The target is an RsiG-like domain-containing protein from Ferrimicrobium.

Target sequence: MDIDKGVSMADLRVQINEWLEEVDELVIGEAPIESLKTLRDSGRRLENSVSYARRVLQTRLDIATDLHAAGAESIVSVVTPHSNPAPLAERHVEVEIPEDDMVSAEAYLRLLVGGDRTHSLDLLDDSQLASYQARLQEGERTISGLRRQLHQRLDSLGSELVRRYQQHSVSGA

Starting minibinder sequence: RRRRRLRRLLRALYNFERRRGLRFRSEDQRKKFERLMREFEEAVDNGGSPAEVEEIFDRIIREIVEARFR

This is the structural model for those sequences.
């Protein structure tokens, strides 16, 4: 791992893949409870970071869509808050996201958009804007897939932790 | 030209804020958002580099994303 600035400069995708491998190498039924808890805690942090990165992508996509809408049919219906984004208020996502996690999300976004220092959205023609939007959409699909993989492992860790607590309670009887 | 498109981008940011009903968590956050909006406009007016404009825009997005949390 590159630890030049701790893990702050590591690609979010790399961090997630390493975590997934670590969980997959674990024999969950044999692992110490403390190992399960540690992995669950770190996985939850990764899920928060992925959720933050996903919202950044969605927000940028919405703004780019609005910018494009001035030249095409209005995409106001896409911007309406009723479409989809409202559910964010229901999550207990950590609001104080460490700067390292935000930097990782920004670095990931730069890779997805093609490393442009900015395509100042105000300078893109329609074709360039469409390509930019397509890259953002593809990035959102990729990060949603990673989030799903995180969730699957977090569910497995959580289920095993619950099972162990229940088994300890039963054997105590 | 560039200034005109900047005004469209600023308007899109304002529309997003108003339509989504952003609620800043604190007056400090609101002030930070307003400062970043001014910095964005100044960077374009002063011929700021694309990298400078992108960084300020990213910070504005960060405030928007954080304001949407409850």
């Amino acid at each position: 791992m590159d630890i030049d600035k701790g893990v702050s400069m590591a690609d979010l995708r790399v961090q997630i893949n390493e975590w997934l491998e670590e969980v997959d190498e674990l024999v969950i039924g044999e692992a110490p409870i403390e190992s399960l808890k540690t992995l669950r805690d770190s996985g939850r942090r990764l899920e928060n970071s992925v959720s933050y990165a996903r919202r950044v992508l969605q927000t940028r996509l919405d703004i780019a869509t609005d910018l494009h809408a001035a030249g095409a049919e209005s995409i106001v219906s896409v911007v309406t808050p009723h479409s989809n984004p409202a559910p964010l208020a229901e999550r207990h996502v950590e609001v104080e996201i460490p700067e390292d996690d935000m930097v990782s999300a920004e670095a990931y976004l730069r890779l997805l958009v093609g490393g442009d220092r900015t395509h100042s959205l105000d300078l893109l023609d329609d074709s360039q804007l469409a390509s930019y939007q397509a890259r953002l959409q593809e990035g959102e699909r990729t990060i949603s897939g990673l989030r799903r993989q995180l969730h699957q492992r977090l569910d497995s860790l959580g289920s095993e932790l619950v099972r162990r607590y229940q088994q300890h309670s039963v054997s105590g009887a | 030209r560039r200034r005109r498109r900047l005004r469209r981008l600023l308007r899109a940011l304002y529309n997003f804020e108003r339509r989504r009903g952003l609620r800043f968590r604190s007056e400090d956050q609101r002030k930070k958002f307003e400062r970043l909006m001014r910095e964005f406009e100044e960077a374009v007016d002063n011929g700021g580099s694309p990298a400078e404009v992108e960084e300020i825009f990213d910070r504005i997005i960060r405030e928007i994303v954080e304001a949407r949390f409850r």

Every structure and outcome here is a computed prediction, not a laboratory measurement.

The first trial makes E54Y+R68I in the starting design, our initial reference, and probably leaves the binder holding the target less tightly in the prediction. Both edits lie in binder helix 3. As the pose shifts, Y54 trades the glutamate's contact with target R117 for packing and a backbone hydrogen bond at target L121. Binder R68 hydrogen-bonds to target T59 and rests against target L88, whereas I68 only grazes the surface. Isoleucine's side chain cannot hydrogen-bond, which may contribute to the loss. The reference stays.

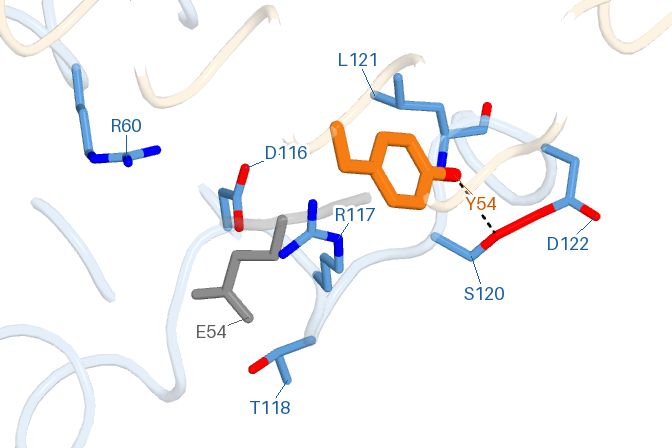
E54Y near target R117, T118 and L121, with the old side chain gray, the new one orange and target residues blue. In every panel, a dashed line is a polar contact in that particular model; some don't hold up in repeat predictions, and the text doesn't count them.

Predicted binding strength for R19V+V65T seems far lower than for the reference. No reliable pose emerges, so only the old contacts can guide us. Binder R19, in helix 1, merely brushes the target, but V65, in helix 3, nestles against target Y52, R55 and V56. Threonine has valine's shape with a hydroxyl replacing a methyl, and burying that polar group could be costly. Neither edit is kept.

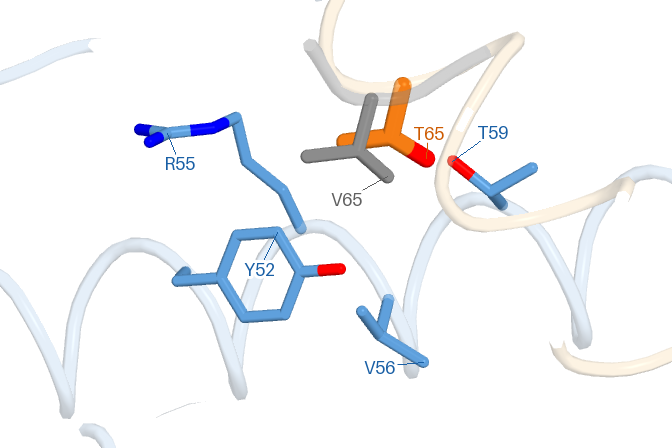
V65T beside target Y52, R55, V56 and T59, with the variant laid onto the earlier pose.

It seems that R2K+E66G binds about as strongly as the reference in the prediction. In helix 1, binder R2 forms a salt bridge with target D122 and touches L123, while K2 hardly reaches D122. In helix 3, G66 gives up the glutamate's contact with target M102. Binder F69 picks up target L88, so either the lost contacts matter little or they are offset. A tie leaves the reference in place.

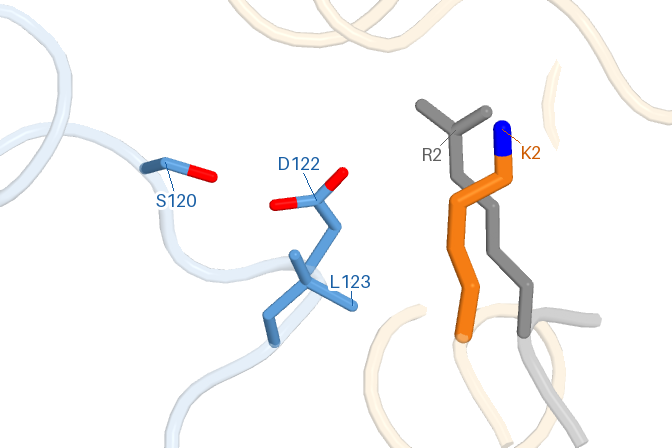
R2K near target S120, D122 and L123.

F16H+E66K probably leaves predicted binding just as tight. Binder F16, in helix 1, lies against target T59 and D62, but the smaller, more polar histidine finds no steady partner. K66 still touches target M102 despite the reversed charge. The pose shifts, with binder R2 gaining a salt bridge to target D126 and taking over contacts from R5, which may compensate. The reference is unchanged.

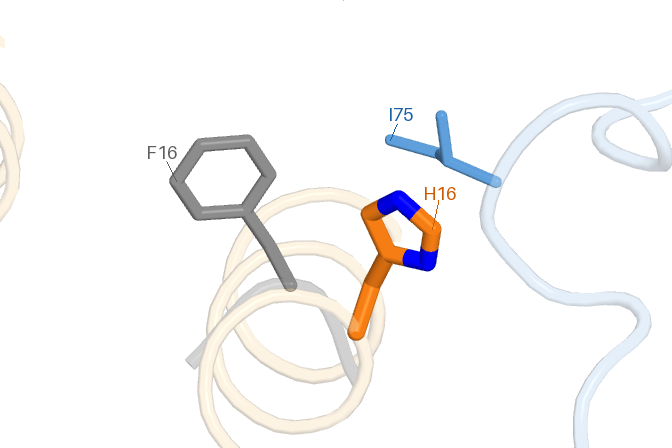
F16H with target I75, the old binder laid onto the new pose.

Predicted binding strength for A12I+F69G seems higher than for the reference. Binder A12, in helix 1, is almost out of reach of the target, whereas the longer I12 packs against target D66 and L67. In the binder's terminal loop, G69 gives up most of the phenylalanine's contact with target R55. Binder R5 also gains target L67 and a salt bridge to D126. Filling space beside a leucine is a plausible benefit, though the edits are not tested separately. Both enter the new reference.

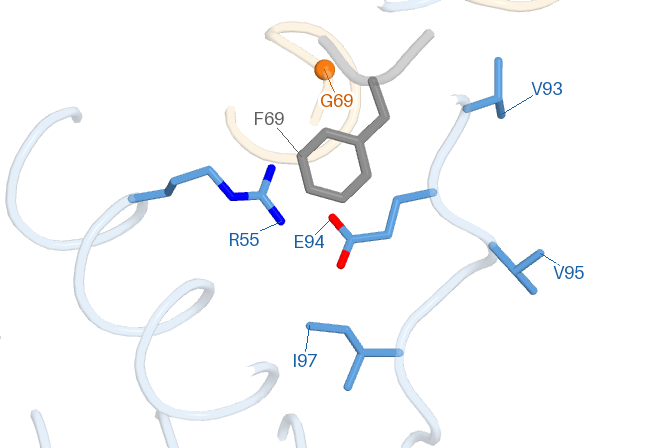
F69G near target R55, V93, E94 and V95.

It seems that L6F+L13Y is predicted to bind far less strongly than the reference. Both leucines belong to binder helix 1, with L6 against target D122 and L13 against target I63. The variant has no trustworthy pose. Aromatic rings may be too bulky for these sites, and tyrosine also brings a hydroxyl toward a nonpolar partner, but either edit could be responsible. The leucines stay.

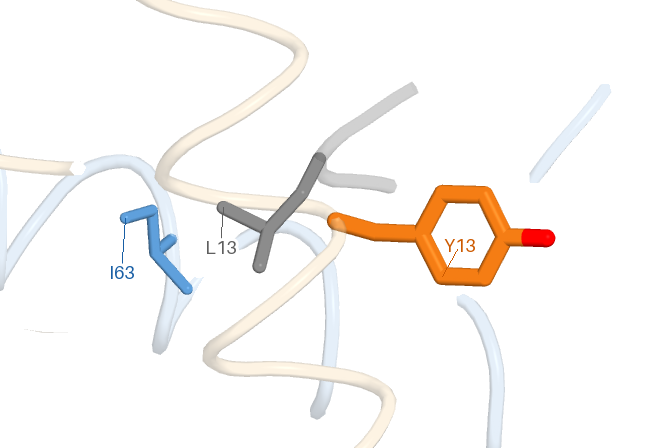
L13Y beside target I63, with the variant laid onto the earlier pose.

P50S+F57Y probably tightens predicted binding. In binder helix 3, P50 skims target S120 and L123, and S50 makes no steady contact. F57 packs against target I63 and L121, while Y57 retains L121 in a shifted pose. Binder R5 loses its contacts with target L67 and D126. These changes do not explain the gain, although removing a rigid proline could let the helix settle differently. This variant becomes the reference.

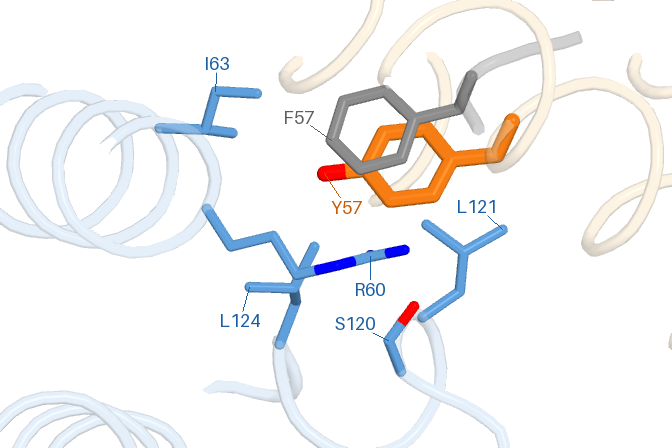
F57Y among target R60, I63, L121 and L124.

Predicted binding strength for N15Q+R70Q seems far lower than for the reference. Neither binder N15, in helix 1, nor R70, at the chain's end, has a steady target partner beforehand, and the variant cannot be placed with confidence. The contacts offer no explanation for so large a drop, and the pair is set aside.

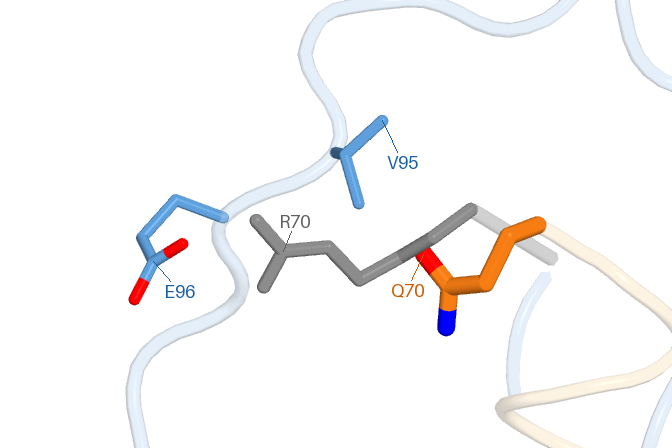
R70Q near target V95 and E96, with the variant laid onto the earlier pose.

It seems that R68E+R70Q binds about as strongly as the reference in the model. Binder R68 here has a hydrogen bond to target T59 and a salt bridge to target D62. With its charge reversed, E68 instead pairs with target R55 and rests on L88, while Q70 grazes target H92 and E94. Binder R20 loses contacts with target D62 and D66, but R5 and F16 gain others. Finding an oppositely charged partner may be what lets the glutamate fit. The reference stands.

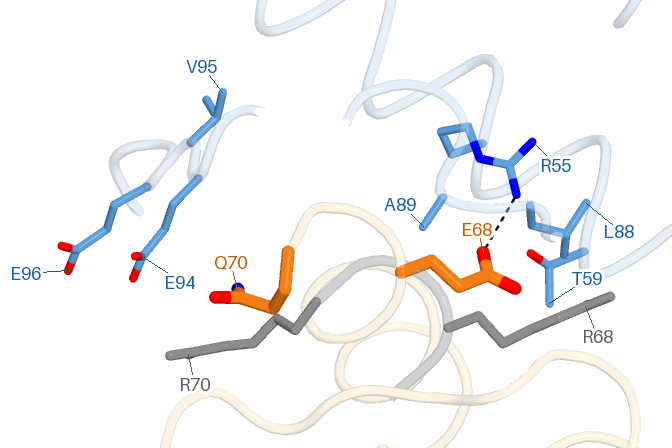
R68E+R70Q near target R55, T59, L88 and E94.

M37L+E66F+R70Q probably leaves the binder gripping the target more tightly in the prediction. Position 37, in binder helix 2, has no steady target contact before or after, and Q70 only brushes target R55. The clearest change is at binder position 66, where a glutamate that scarcely reaches target M102 becomes a phenylalanine packed against it. Aromatic rings suit methionine's flexible, sulfur-containing side chain, making this a likely contributor, though an unisolated one. All three edits join the reference.

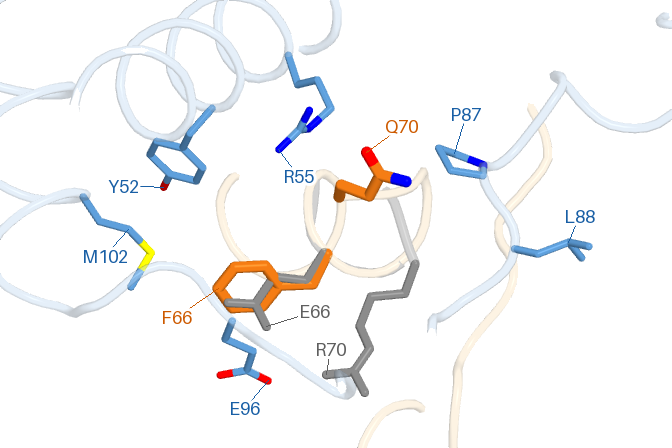
R70Q and E66F near target Y52, R55, E96 and M102, with the old binder laid onto the new pose.

Predicted binding strength for N15Q+R19K seems level with the reference. Binder position 15 still has no steady partner. R19 lightly touches target V76 and V78, whereas K19 forms a salt bridge with target D66. Binder S50 also gains a hydrogen bond to target D122. Exposed polar contacts compete with water, which may be why these bring no net gain. Neither edit is carried forward.

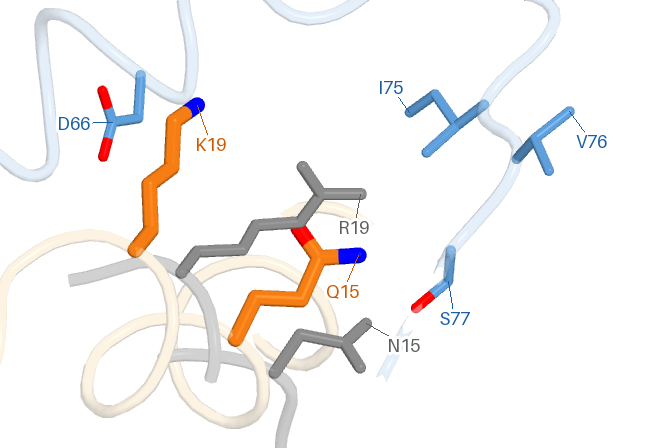
R19K and N15Q near target D66, I75, V76 and S77.

It seems that N15Q+R68E is predicted to bind less strongly than the reference. Binder Q15 again has no steady contact. E68 loses the arginine's bonds to target T59 and D62, and this time forms no salt bridge with target R55. The pose shifts, and binder R62 loses its salt bridge to target E99. Since N15Q was tolerated in the previous trial, the uncompensated charge reversal is the likelier cause. The reference is retained.

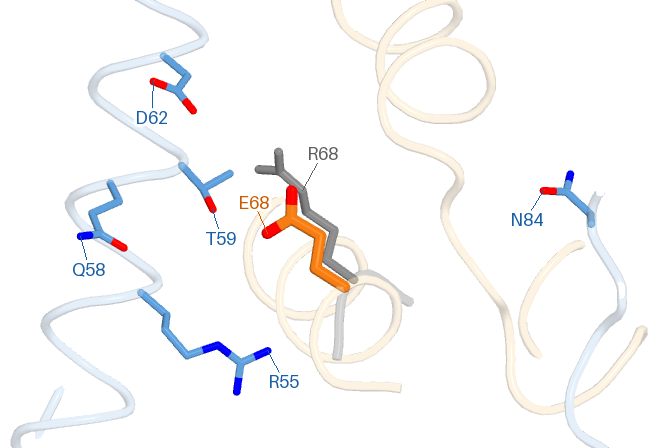
R68E near target R55, Q58, T59 and D62.

F16H+R19K probably loosens predicted binding. Binder F16 packs against target D62 and I63, but H16 only skims them. In the shifted pose, K19 hardly reaches target D66 and lacks the salt bridge seen earlier. Losing the phenyl ring's packing may be costly here, although F16H was tolerated in an earlier design where other contacts formed. Both edits are dropped.

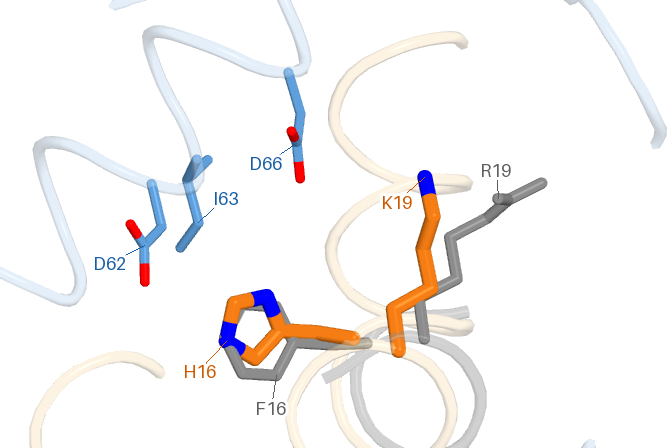
R19K and F16H beside target D62, I63 and D66, with the old binder laid onto the new pose.

Predicted binding strength for R5L+R68Q seems far lower than for the reference. In binder helix 1, L5 keeps the arginine's contact with target D122 and adds L67. Q68 still hydrogen-bonds to target T59 and adds a backbone hydrogen bond with target R55, but cannot form the salt bridge to D62. Binder R62 also loses target E99 and M102. Removing two positive charges near acidic target residues may outweigh the new contacts. The reference stays.

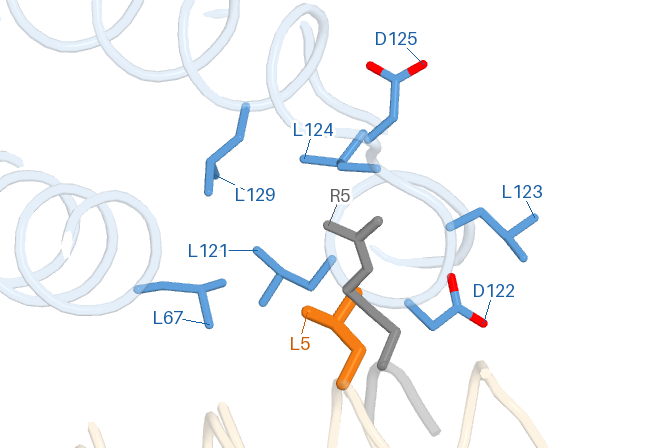
R5L near target L67, L121, D122 and D125.

It seems that D58L+R68Y binds less strongly than the reference in the prediction. In binder helix 3, L58 exchanges the aspartate's salt bridge to target R60 for simple contact with target E106. Y68 only grazes target R55, T59 and D62, and binder R62 again parts from target E99. Uncharged side chains appear to be poor substitutes along this charged stretch, though the loss cannot be divided between them. Neither is adopted.

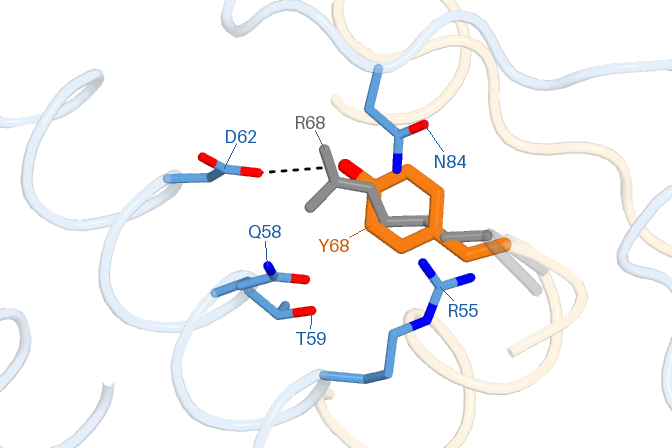
R68Y near target R55, Q58, T59 and D62.

R8L+K31R+D45E probably leaves predicted binding just as tight. In binder helix 1, L8 keeps the arginine's contact with target L67 and adds target A70, suggesting that either side chain can cover this nonpolar spot. The two helix 2 edits conserve charge and have no steady target contacts before or after. The reference does not change.

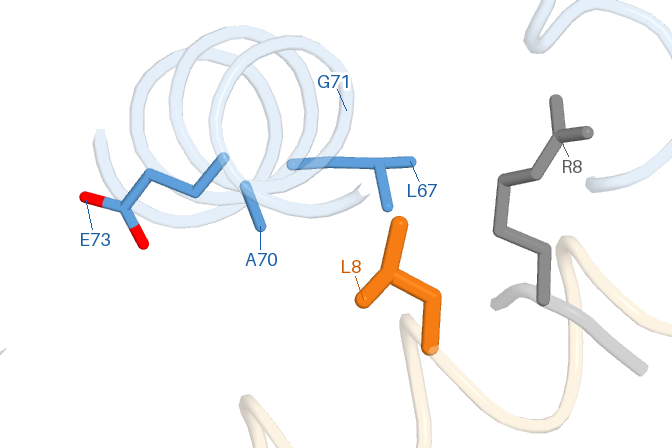
R8L beside target L67, A70, G71 and E73.

Predicted binding strength for R8L+F16H+R68S seems lower than for the reference. Binder L8 now touches target A70 but not L67, H16 barely reaches target D62 and I63, and the short S68 loses the arginine's bonds to target T59 and D62. The salt bridge between binder R62 and target E99 disappears too. R8L was tolerated before, so suspicion falls on the other two edits. The reference is kept.

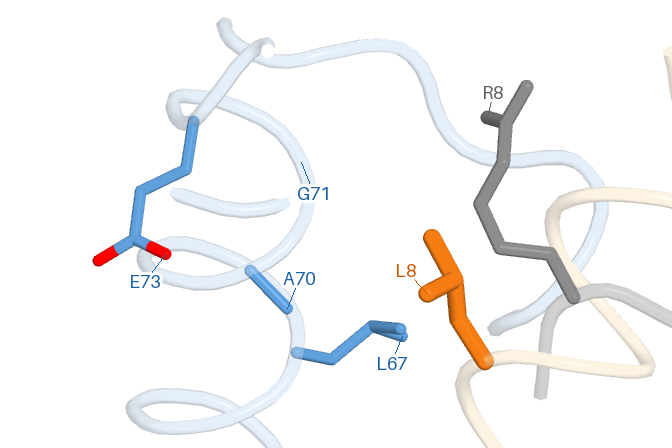
R8L near target L67, A70, G71 and E73.

The best design overall carries A12I+M37L+P50S+F57Y+E66F+F69G+R70Q. It is predicted to bind far more strongly than the starting design, with a confidently modelled interface.

Final sequence: RRRRRLRRLLRILYNFERRRGLRFRSEDQRKKFERLLREFEEAVDNGGSSAEVEEIYDRIIREIVFARGQ

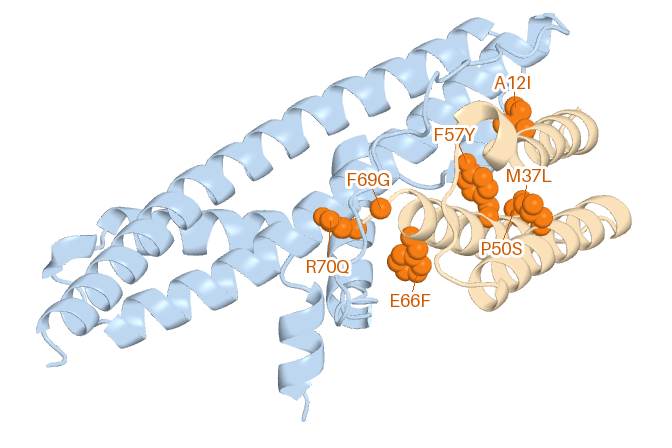
The whole final complex, with the target pale blue, the binder pale orange and side chains that differ from the start as orange spheres.

The predictions favor a binder that lays nonpolar side chains from helices 1 and 3 against this target. In helix 1, I12 covers target D66 and L67, while L13 and F16 meet target I63. In helix 3, aromatic Y57 spans target I63 and L121, I61 and I64 meet target T59, V65 sits against target Y52, R55 and V56, and F66 covers target M102. Larger hydrophobic residues at binder positions 12 and 66 both accompany predicted gains.

Around that packing, the favored design matches the target's charges. Binder R20 pairs with target D62 and D66, binder R62 with target E99 and E106, and binder D58 with target R60. Binder R68 bonds to target T59 and D62, and every variant replacing it has weaker predicted binding except the one where glutamate pairs with target R55.

The predictions argue against aromatic rings at binder positions 6 and 13 together, and for caution with polar replacements of V65 or F16 and with removing the charge at 5, 58 or 68. Because every edit came with others, these preferences are inferences, and a residue's value can change with its neighbours and the pose.